Designing a nanobody against NusA

The surface this nanobody covers is a patchwork of helix, strand and loop, where acidic side chains lie beside hydrophobic and aromatic ones. It belongs to the probable transcription termination protein NusA from Methanomicrobiales. Structures and outcomes here are computed rather than measured, so every verdict on binding is a prediction from a modelled interface.

Target: MERTIGFKERRYIEELRILTRATALDCIIDERFERVVYVIRQGDMGLAIGKKGENIRRLQNVLGKKVEMVEYADDIRQFISNMFKPAEVTGIEDAEKAGTVNIVVRQKGDLGVAIGKGGATIEKARLLLRRYHGLEIVDVRQEEKPVGQQ

Starting nanobody: QVQLQESGGGLVQAGGSLRVSCAASGRTLSNYVVAWFRQAPGKEREFLAAMYPEGLKLYGDSVRGRFTISRDYAKNSVDLQLDGLRPEDTAVYYCAAKRPGRGNVNNLNYDYWGQGTQVTVSS

Modelled complex:
């Protein structure tokens, strides 16, 4: 499926490029959480954020909205890990219904971090995983200890 | 270019098992999402399972628990183990490949397709 980027989102991508010299592959305006979510080309996060966060703060002022940045990765596990930082994601697994997955985190404390305040983090991840892979996140679960070698 | 070839189809009695394999020539499948589909006469092509490069395995509802997808790195193949076969599993089984991040794995928008292997389950 080809991702579509609207006119306003393309302007936001251009603004990021002008201010930071980083490249965003994508931009999503998330009205529910009053934020703009950028998907940043792998390797460009430092440029996008800027020294001590100066670039991301300037972007927020220019756009008048909260700005969040997620580094893109072809590896789905790495991309998901980037969505959920600082929670430690250890896996993604098939859920009980076609097209659905669960996210596995290492520690019980990671569950709350992965959901985020008001669901902001998990809803960001749902938006991105749906957009890039057509997958729906059902749940976030703590990793269970292995049962032997089987 | 990637050329996919399915093998392992055949005739089997109900309750039996088969293993179908999807092999590529010229390129490794290790960087692709590889999926299995099937199509019975007069029906639409149905998603069965997919394997991501990182090992994520996804299953369609009709085959969950009966079919198992796996990767054989030495043979550069993605295999589908078909257990508990029933007459309604009779179909041509196709493998397909695409790069990750290219949308829903359940739809038919794949870049490369094999020619299919026939699986026939007798009662």
């Amino acid at each position: 499926m080809e991702r579509t980027i609207g006119f306003k989102e393309r302007r936001y991508i251009e603004e990021l490029r002008i201010l930071t010299r980083a490249t965003a592959l994508d931009c999503i305006i998330d009205e529910r959480f009053e934020r703009v979510v950028y998907v940043i080309r792998q390797g460009d996060m430092g440029l996008a954020i800027g020294k001590k966060g100066e670039n991301i703060r300037r972007l927020q002022n220019v756009l008048g909205k909260k700005v969040e940045m997620v580094e893109y990765a072809d590896d789905i596990r790495q991309f998901i890990s980037n969505m959920f930082k600082p929670a430690e994601v250890t896996g993604i697994e098939d859920a009980e219904k076609a097209g659905t997955v669960n996210i596995v985190v290492r520690q019980k404390g990671d569950l709350g971090v992965a959901i985020g305040k008001g669901g902001a983090t998990i809803e960001k991840a749902r938006l991105l995983l749906r957009r890039y892979h057509g997958l729906e996140i059902v749940d976030v679960r703590q990793e269970e200890k292995p049962v032997g070698q089987q | 270019q990637v050329q996919l070839q399915e093998s392992g189809g055949g005739l089997v009695q109900a309750g039996g098992s088969l293993r179908v394999s999807c092999a590529a020539s010229g390129r490794t499948l290790s960087n692709y999402v590889v999926a299995w589909f099937r199509q019975a006469p007069g029906k639409e092509r149905e998603f069965l399972a997919a394997m991501y490069p990182e090992g994520l395995k996804l299953y369609g509802d009709s085959v969950r628990g009966r079919f198992t997808i796996s990767r054989d790195y030495a043979k550069n193949s993605v295999d589908l183990q078909l257990d508990g076969l029933r007459p309604e599993d009779t179909a041509v089984y196709y493998c397909a490949a695409k790069r990750p991040g290219r949308g829903n794995v359940n739809n038919l928008n794949y870049d490369y397709w094999g020619q299919g292997t026939q699986v026939t389950v007798s009662s």

Numbering runs sequentially along each chain, with no antibody scheme. At the start, the binder's CDR2 lies against target I76, H133, I92, E93, D94 and L135, while CDR3 meets target Y132 and G134. Framework D61 hydrogen-bonds to the backbone of target A98, and framework R64 forms a salt bridge with target D94. All mutations are in the binder, and each variant is built from and compared with the incumbent, the best design so far.

1. K57L, L58S and Y59L are evaluated together, and the predicted effect on binding is strongly unfavorable. No reliable pose emerges. In CDR2, K57 and Y59 only graze the target, whereas L58 rests on target D94 and L135. Exchanging that leucine for a small polar serine may remove useful hydrophobic contact, though the blame cannot be divided.

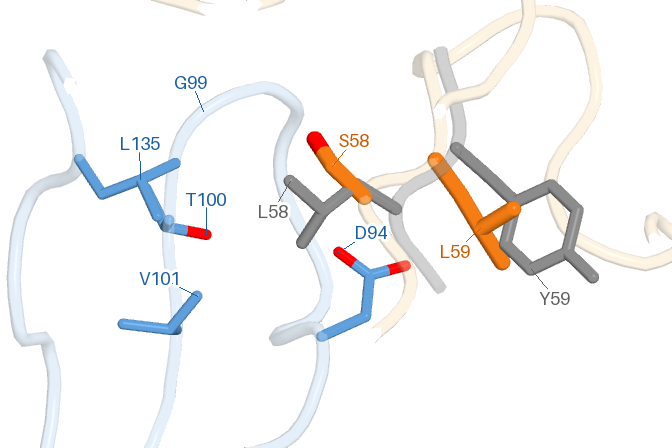
L58S and Y59L on the incumbent's pose near target D94, V101 and L135, with old side chains gray, new ones orange and target residues blue. Only one of the repeated predictions is pictured each time, with dashes for its possible hydrogen bonds; the discussion ignores those that don't recur across predictions.

2. The Y52L, G101N variant's affinity is estimated to be far below the incumbent's, and its placement is uncertain. Y52 in CDR2 lies against target I76 and H133 and hydrogen-bonds to the histidine; leucine offers neither ring nor hydroxyl. Asparagine also adds bulk at G101, where CDR3 passes lightly over the target.

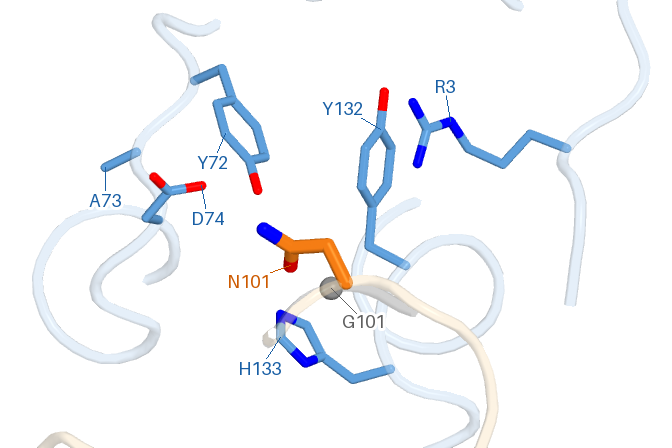
G101N on the incumbent's pose, near target R3, Y72, D74 and Y132.

3. G55L with G103N: a probable large impairment, with no dependable model of the complex. G55 only brushes target R77, but G103 makes a backbone-to-backbone hydrogen bond with target Y132. Glycine allows turns and close approaches that other residues resist, so either replacement could distort its loop.

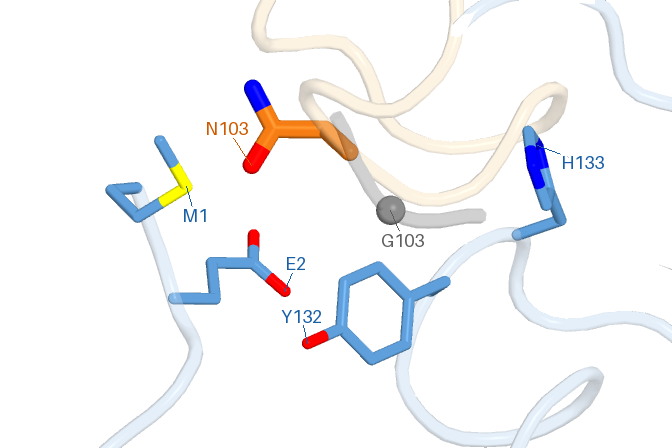
G103N near target M1, E2, Y132 and H133.

4. After Y52F and L56I, predicted affinity is much lower, and no pose is trustworthy. Both mutations are conservative. Phenylalanine keeps the ring but lacks the hydroxyl for bonding to target H133, and isoleucine moves the branch of the side chain that sits on target I92 and E93. The fit of CDR2 may depend on fine details of shape.

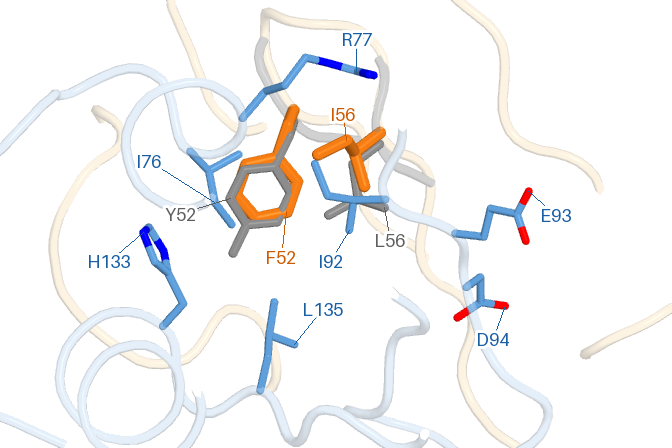
Y52F and L56I on view beside target I76, I92, E93 and H133.

5. The Y59K, G101W and R102Y substitutions are predicted to reduce affinity sharply, leaving the binder without a settled position. All three original residues touch the target only lightly. Light contact need not mean spare room, and aromatic rings at the CDR3 tip may crowd the region around target Y132.

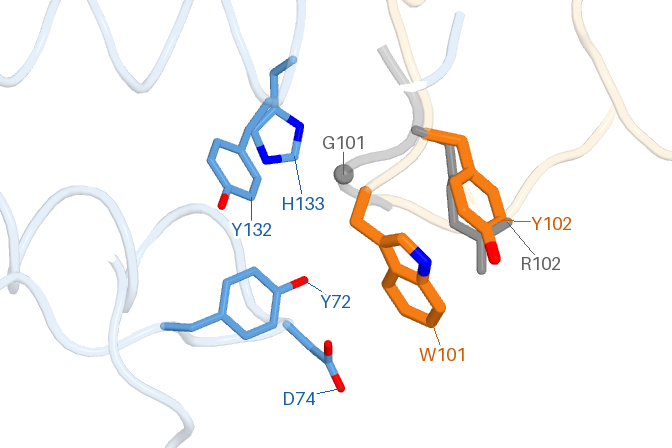
G101W and R102Y near target Y72, D74, Y132 and H133.

6. Y59I and R102M are evaluated together, and the predicted call is favorable. I59 skims target D94 and A98 as tyrosine did. Where R102 made little contact, M102 nestles against target R3, Y72 and Y132, with a backbone hydrogen bond to Y72. An uncharged, flexible chain plausibly suits these rings and avoids repulsion from R3. Binder P100 and G101 now engage target D74, and N104 bonds to the backbone of target G134, while Y52 lets go of target H133 and E54 loses its packing on target D75. This variant becomes the incumbent.

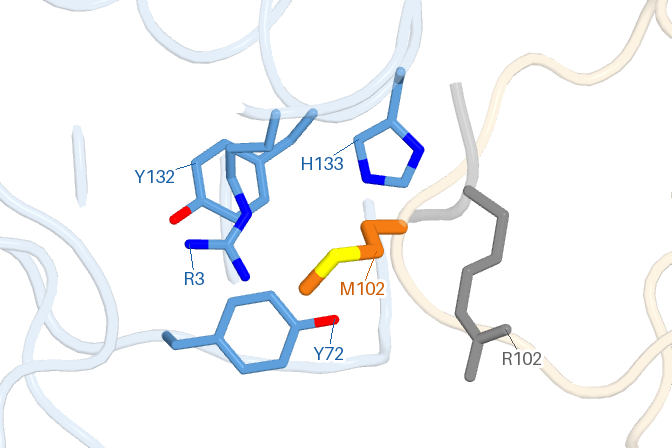
R102M beside target R3, Y72, Y132 and H133.

7. The I59Y, M102S, N106R variant's affinity is estimated to be higher than the incumbent's. Position 59 stays marginal, and serine gives up the methionine's packing. R106, however, reaches target A98 and G99, where asparagine had no lasting contact. The bonds just gained to target D74 and G134 disappear, while binder Y52 recovers target H133 and E54 returns to target D75. The longer reach at 106 and the restored CDR2 contacts may outweigh the losses. All three mutations are carried forward.

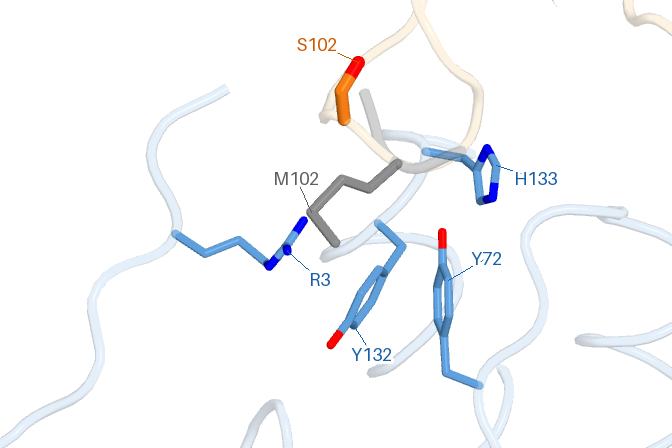
M102S beside target R3, Y72, Y132 and H133.

8. Y59W, G101D and G103D: probably a severe impairment. The incumbent's glycines bond through their backbones, G101 to target R3 and G103 to target Y132. The variant is modelled in another pose, with W59 on target V62 and both aspartates near target R11. Added bulk and charge may disfavor the original CDR3 fit, and the new contacts do not compensate.

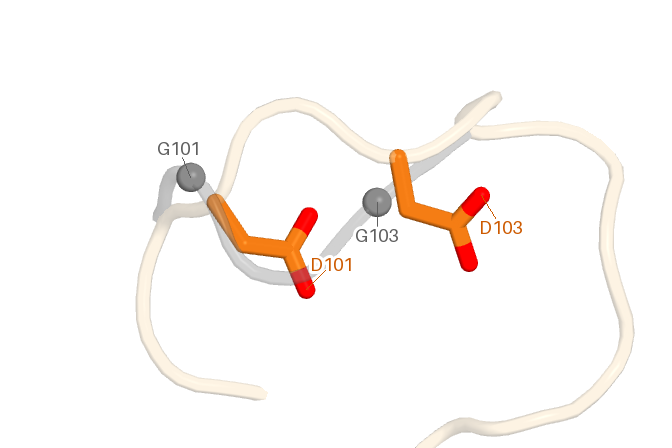
G101D and G103D, with the incumbent laid onto the variant's pose and no target residue near enough to draw.

9. After E54Y and L56N, computed affinity is far lower, and the model finds no convincing pose. E54 lies close to the like charge of target D75, so removing it looks attractive. But it also leans on the oppositely charged target R77, and asparagine at 56 puts a polar amide against target I92. Any relief from repulsion may be swamped by these costs.

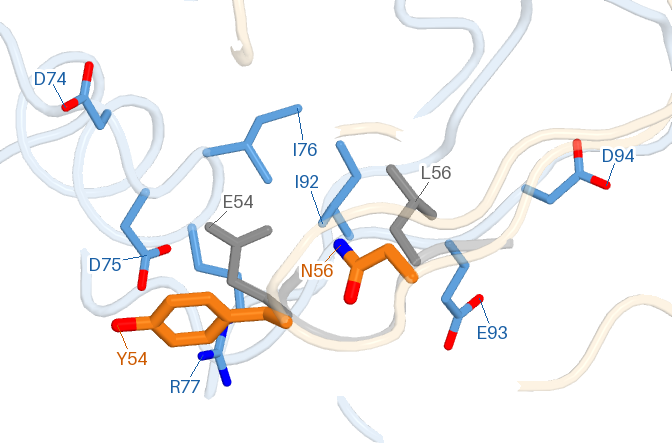
E54Y and L56N on the incumbent's pose, near target D75, R77, I92 and E93.

10. The Y52Q, L56Q and V105A substitutions are expected to reduce affinity greatly; no pose can be relied on. Glutamines replace the hydrophobic surfaces facing target I76 and I92, a likely cost. V105 in CDR3 pairs its backbone with that of target H133, a bond alanine could in principle keep.

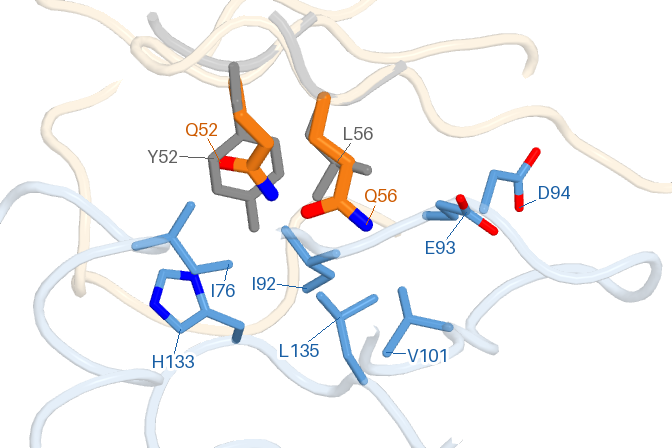
Y52Q and L56Q on the incumbent's pose, near target I76, I92 and H133.

11. Y52I, N104H and V105T are evaluated as a set, and the prediction is strongly unfavorable, with the docking unresolved. Isoleucine cannot reproduce the tyrosine's ring or its bond to target H133. Histidine enlarges the residue resting on target G134, and threonine brings a hydroxyl near target L135. Every replacement of Y52 so far has fared badly, but always alongside other mutations.

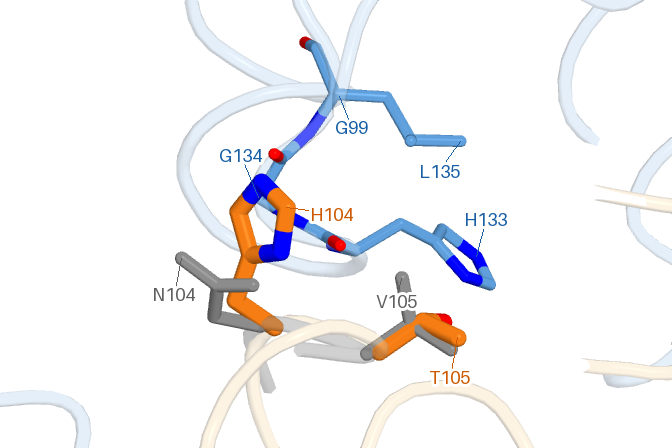
N104H and V105T on the incumbent's pose, near target H133, G134 and L135.

12. The E54S, L56H, L58W variant's affinity is estimated to be far below the incumbent's, and it has no clear pose. Serine shortens the side chain lying along target D75 and R77. Rigid rings replace the leucines on target I92 and L135, suggesting that a larger side chain is no substitute for a well-fitting one.

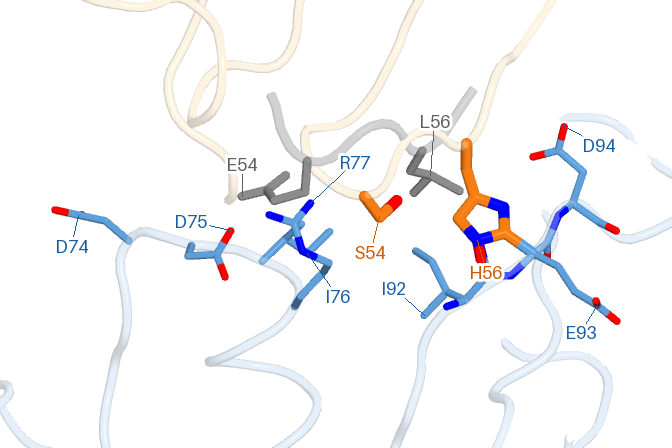
E54S and L56H near target D75, R77, I92 and E93.

13. Y59I with R106L: a probable improvement. I59 again only grazes target D94 and A98. L106 covers target A98 and G99 as arginine did, and neighboring V105 now also packs against target L135. A compact, uncharged side chain plausibly suits this small nonpolar patch, although the two mutations are not tested apart. This variant takes over as incumbent.

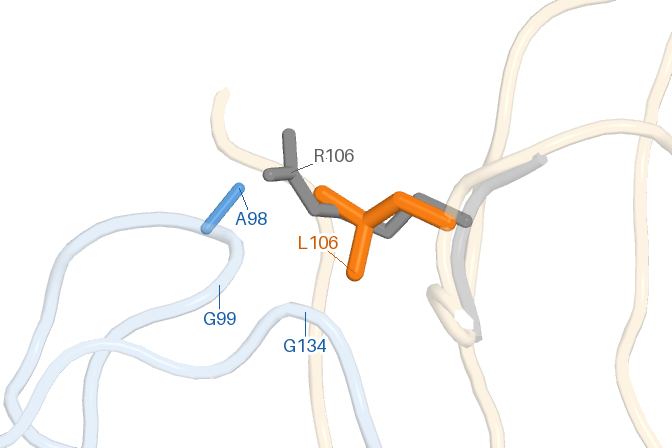
R106L beside target A98, G99 and G134.

14. After L58P and G103S, predicted affinity is much lower, and the binder's position is indeterminate. Proline removes the leucine on target L135 and constrains the CDR2 backbone. Even a small serine might disturb the turn that lets G103 bond to target Y132.

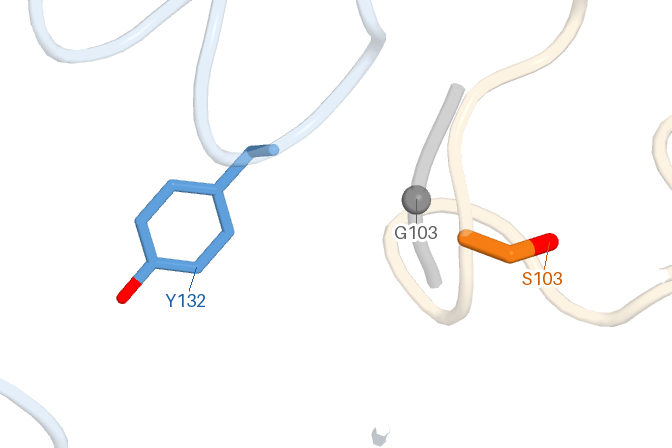
G103S on the incumbent's pose, beside target Y132.

15. The L56Y, K57Y and G101T substitutions are predicted to reduce affinity substantially, yielding no credible pose. Tyrosine may be too large for the place L56 occupies on target I92 and E93, whereas K57 scarcely meets target D94. Branched threonine could also upset the backbone bond from G101 to target R3.

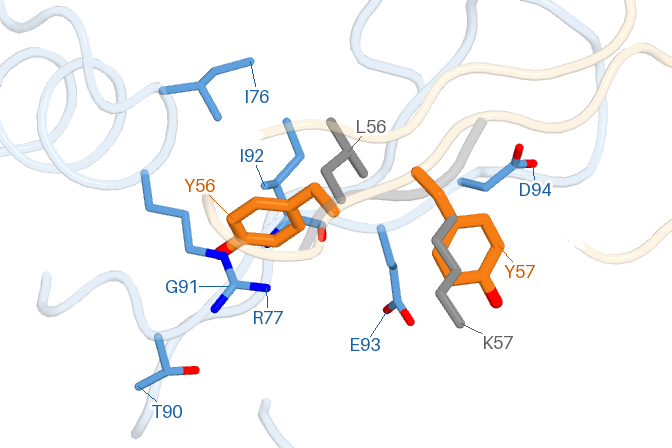
L56Y and K57Y on the incumbent's pose, near target I92, E93 and D94.

16. N104S and L106Y are evaluated together, and the predicted call is unfavorable, though less severely so. Y106 keeps target A98 and G99, reaches target L135 and hydrogen-bonds to the G99 backbone. Yet the shorter S104 only brushes target G134, and binder V105 loses its packing on L135. The new bond apparently fails to repay the looser fit of the loop.

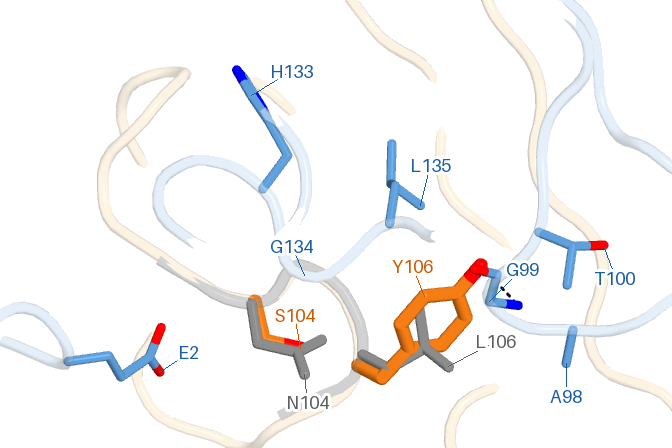
N104S and L106Y near target A98, G99, G134 and L135.

17. The L56N, K57R variant's affinity is estimated to be far lower than the incumbent's. The modelled binder shifts to a different pose. N56 leaves target I92 and E93 to bond with target R10 and L25, while R57, replacing a barely engaged lysine, forms a salt bridge with target E2. Appealing polar contacts do not by themselves make a better interface.

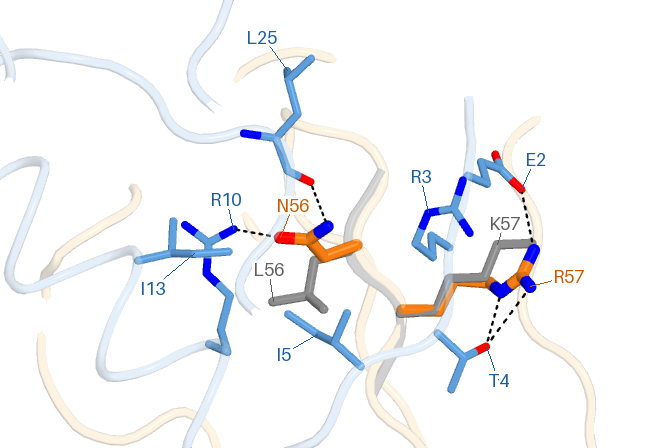
L56N and K57R near target E2, R3, I5 and R10, with the incumbent laid onto the variant's pose.

The best design overall is variant 13, which differs from the start by Y59I, R102S and N106L. Its predicted binding is far better than the starting design's, and its interface is modelled with confidence.

Final nanobody: QVQLQESGGGLVQAGGSLRVSCAASGRTLSNYVVAWFRQAPGKEREFLAAMYPEGLKLIGDSVRGRFTISRDYAKNSVDLQLDGLRPEDTAVYYCAAKRPGSGNVLNLNYDYWGQGTQVTVSS

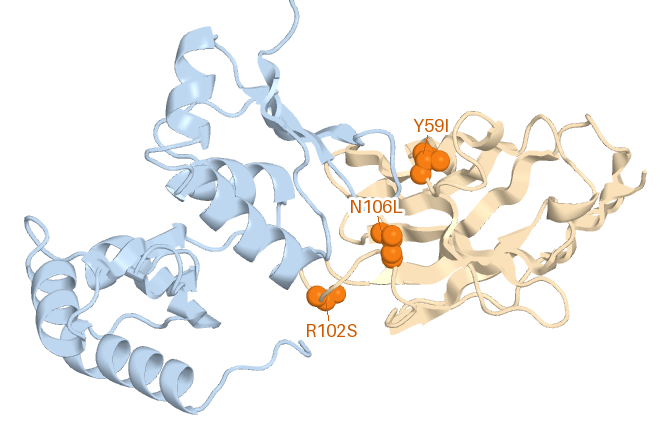
The final complex, with the target pale blue, the binder pale orange and side chains that differ from the start as orange spheres.

What does this target want? The predictions favor keeping the CDR2 core: tyrosine at 52 against target I76 and H133, leucine at 56 on target I92 and E93, and leucine at 58 on target L135. Binder E54 remains beside target R77 despite the nearby D75. Framework D61 and R64, never varied, hold the target loop from D94 to A98.

In CDR3, they favor glycines at 101 and 103, whose backbones bond to target R3 and Y132, with N104 on target G134 and V105 on target H133 and L135. The room for change lies at 59, which accommodates tyrosine or isoleucine, at 102, where uncharged methionine and serine both appear in improved designs, and at 106, where the best design sets leucine on target A98 and G99.

The predictions argue against replacing the loop glycines, putting polar or bulky residues in place of the CDR2 leucines, or trading close packing for an extra hydrogen bond. Since every variant combines mutations, these preferences are inferences from the overall pattern.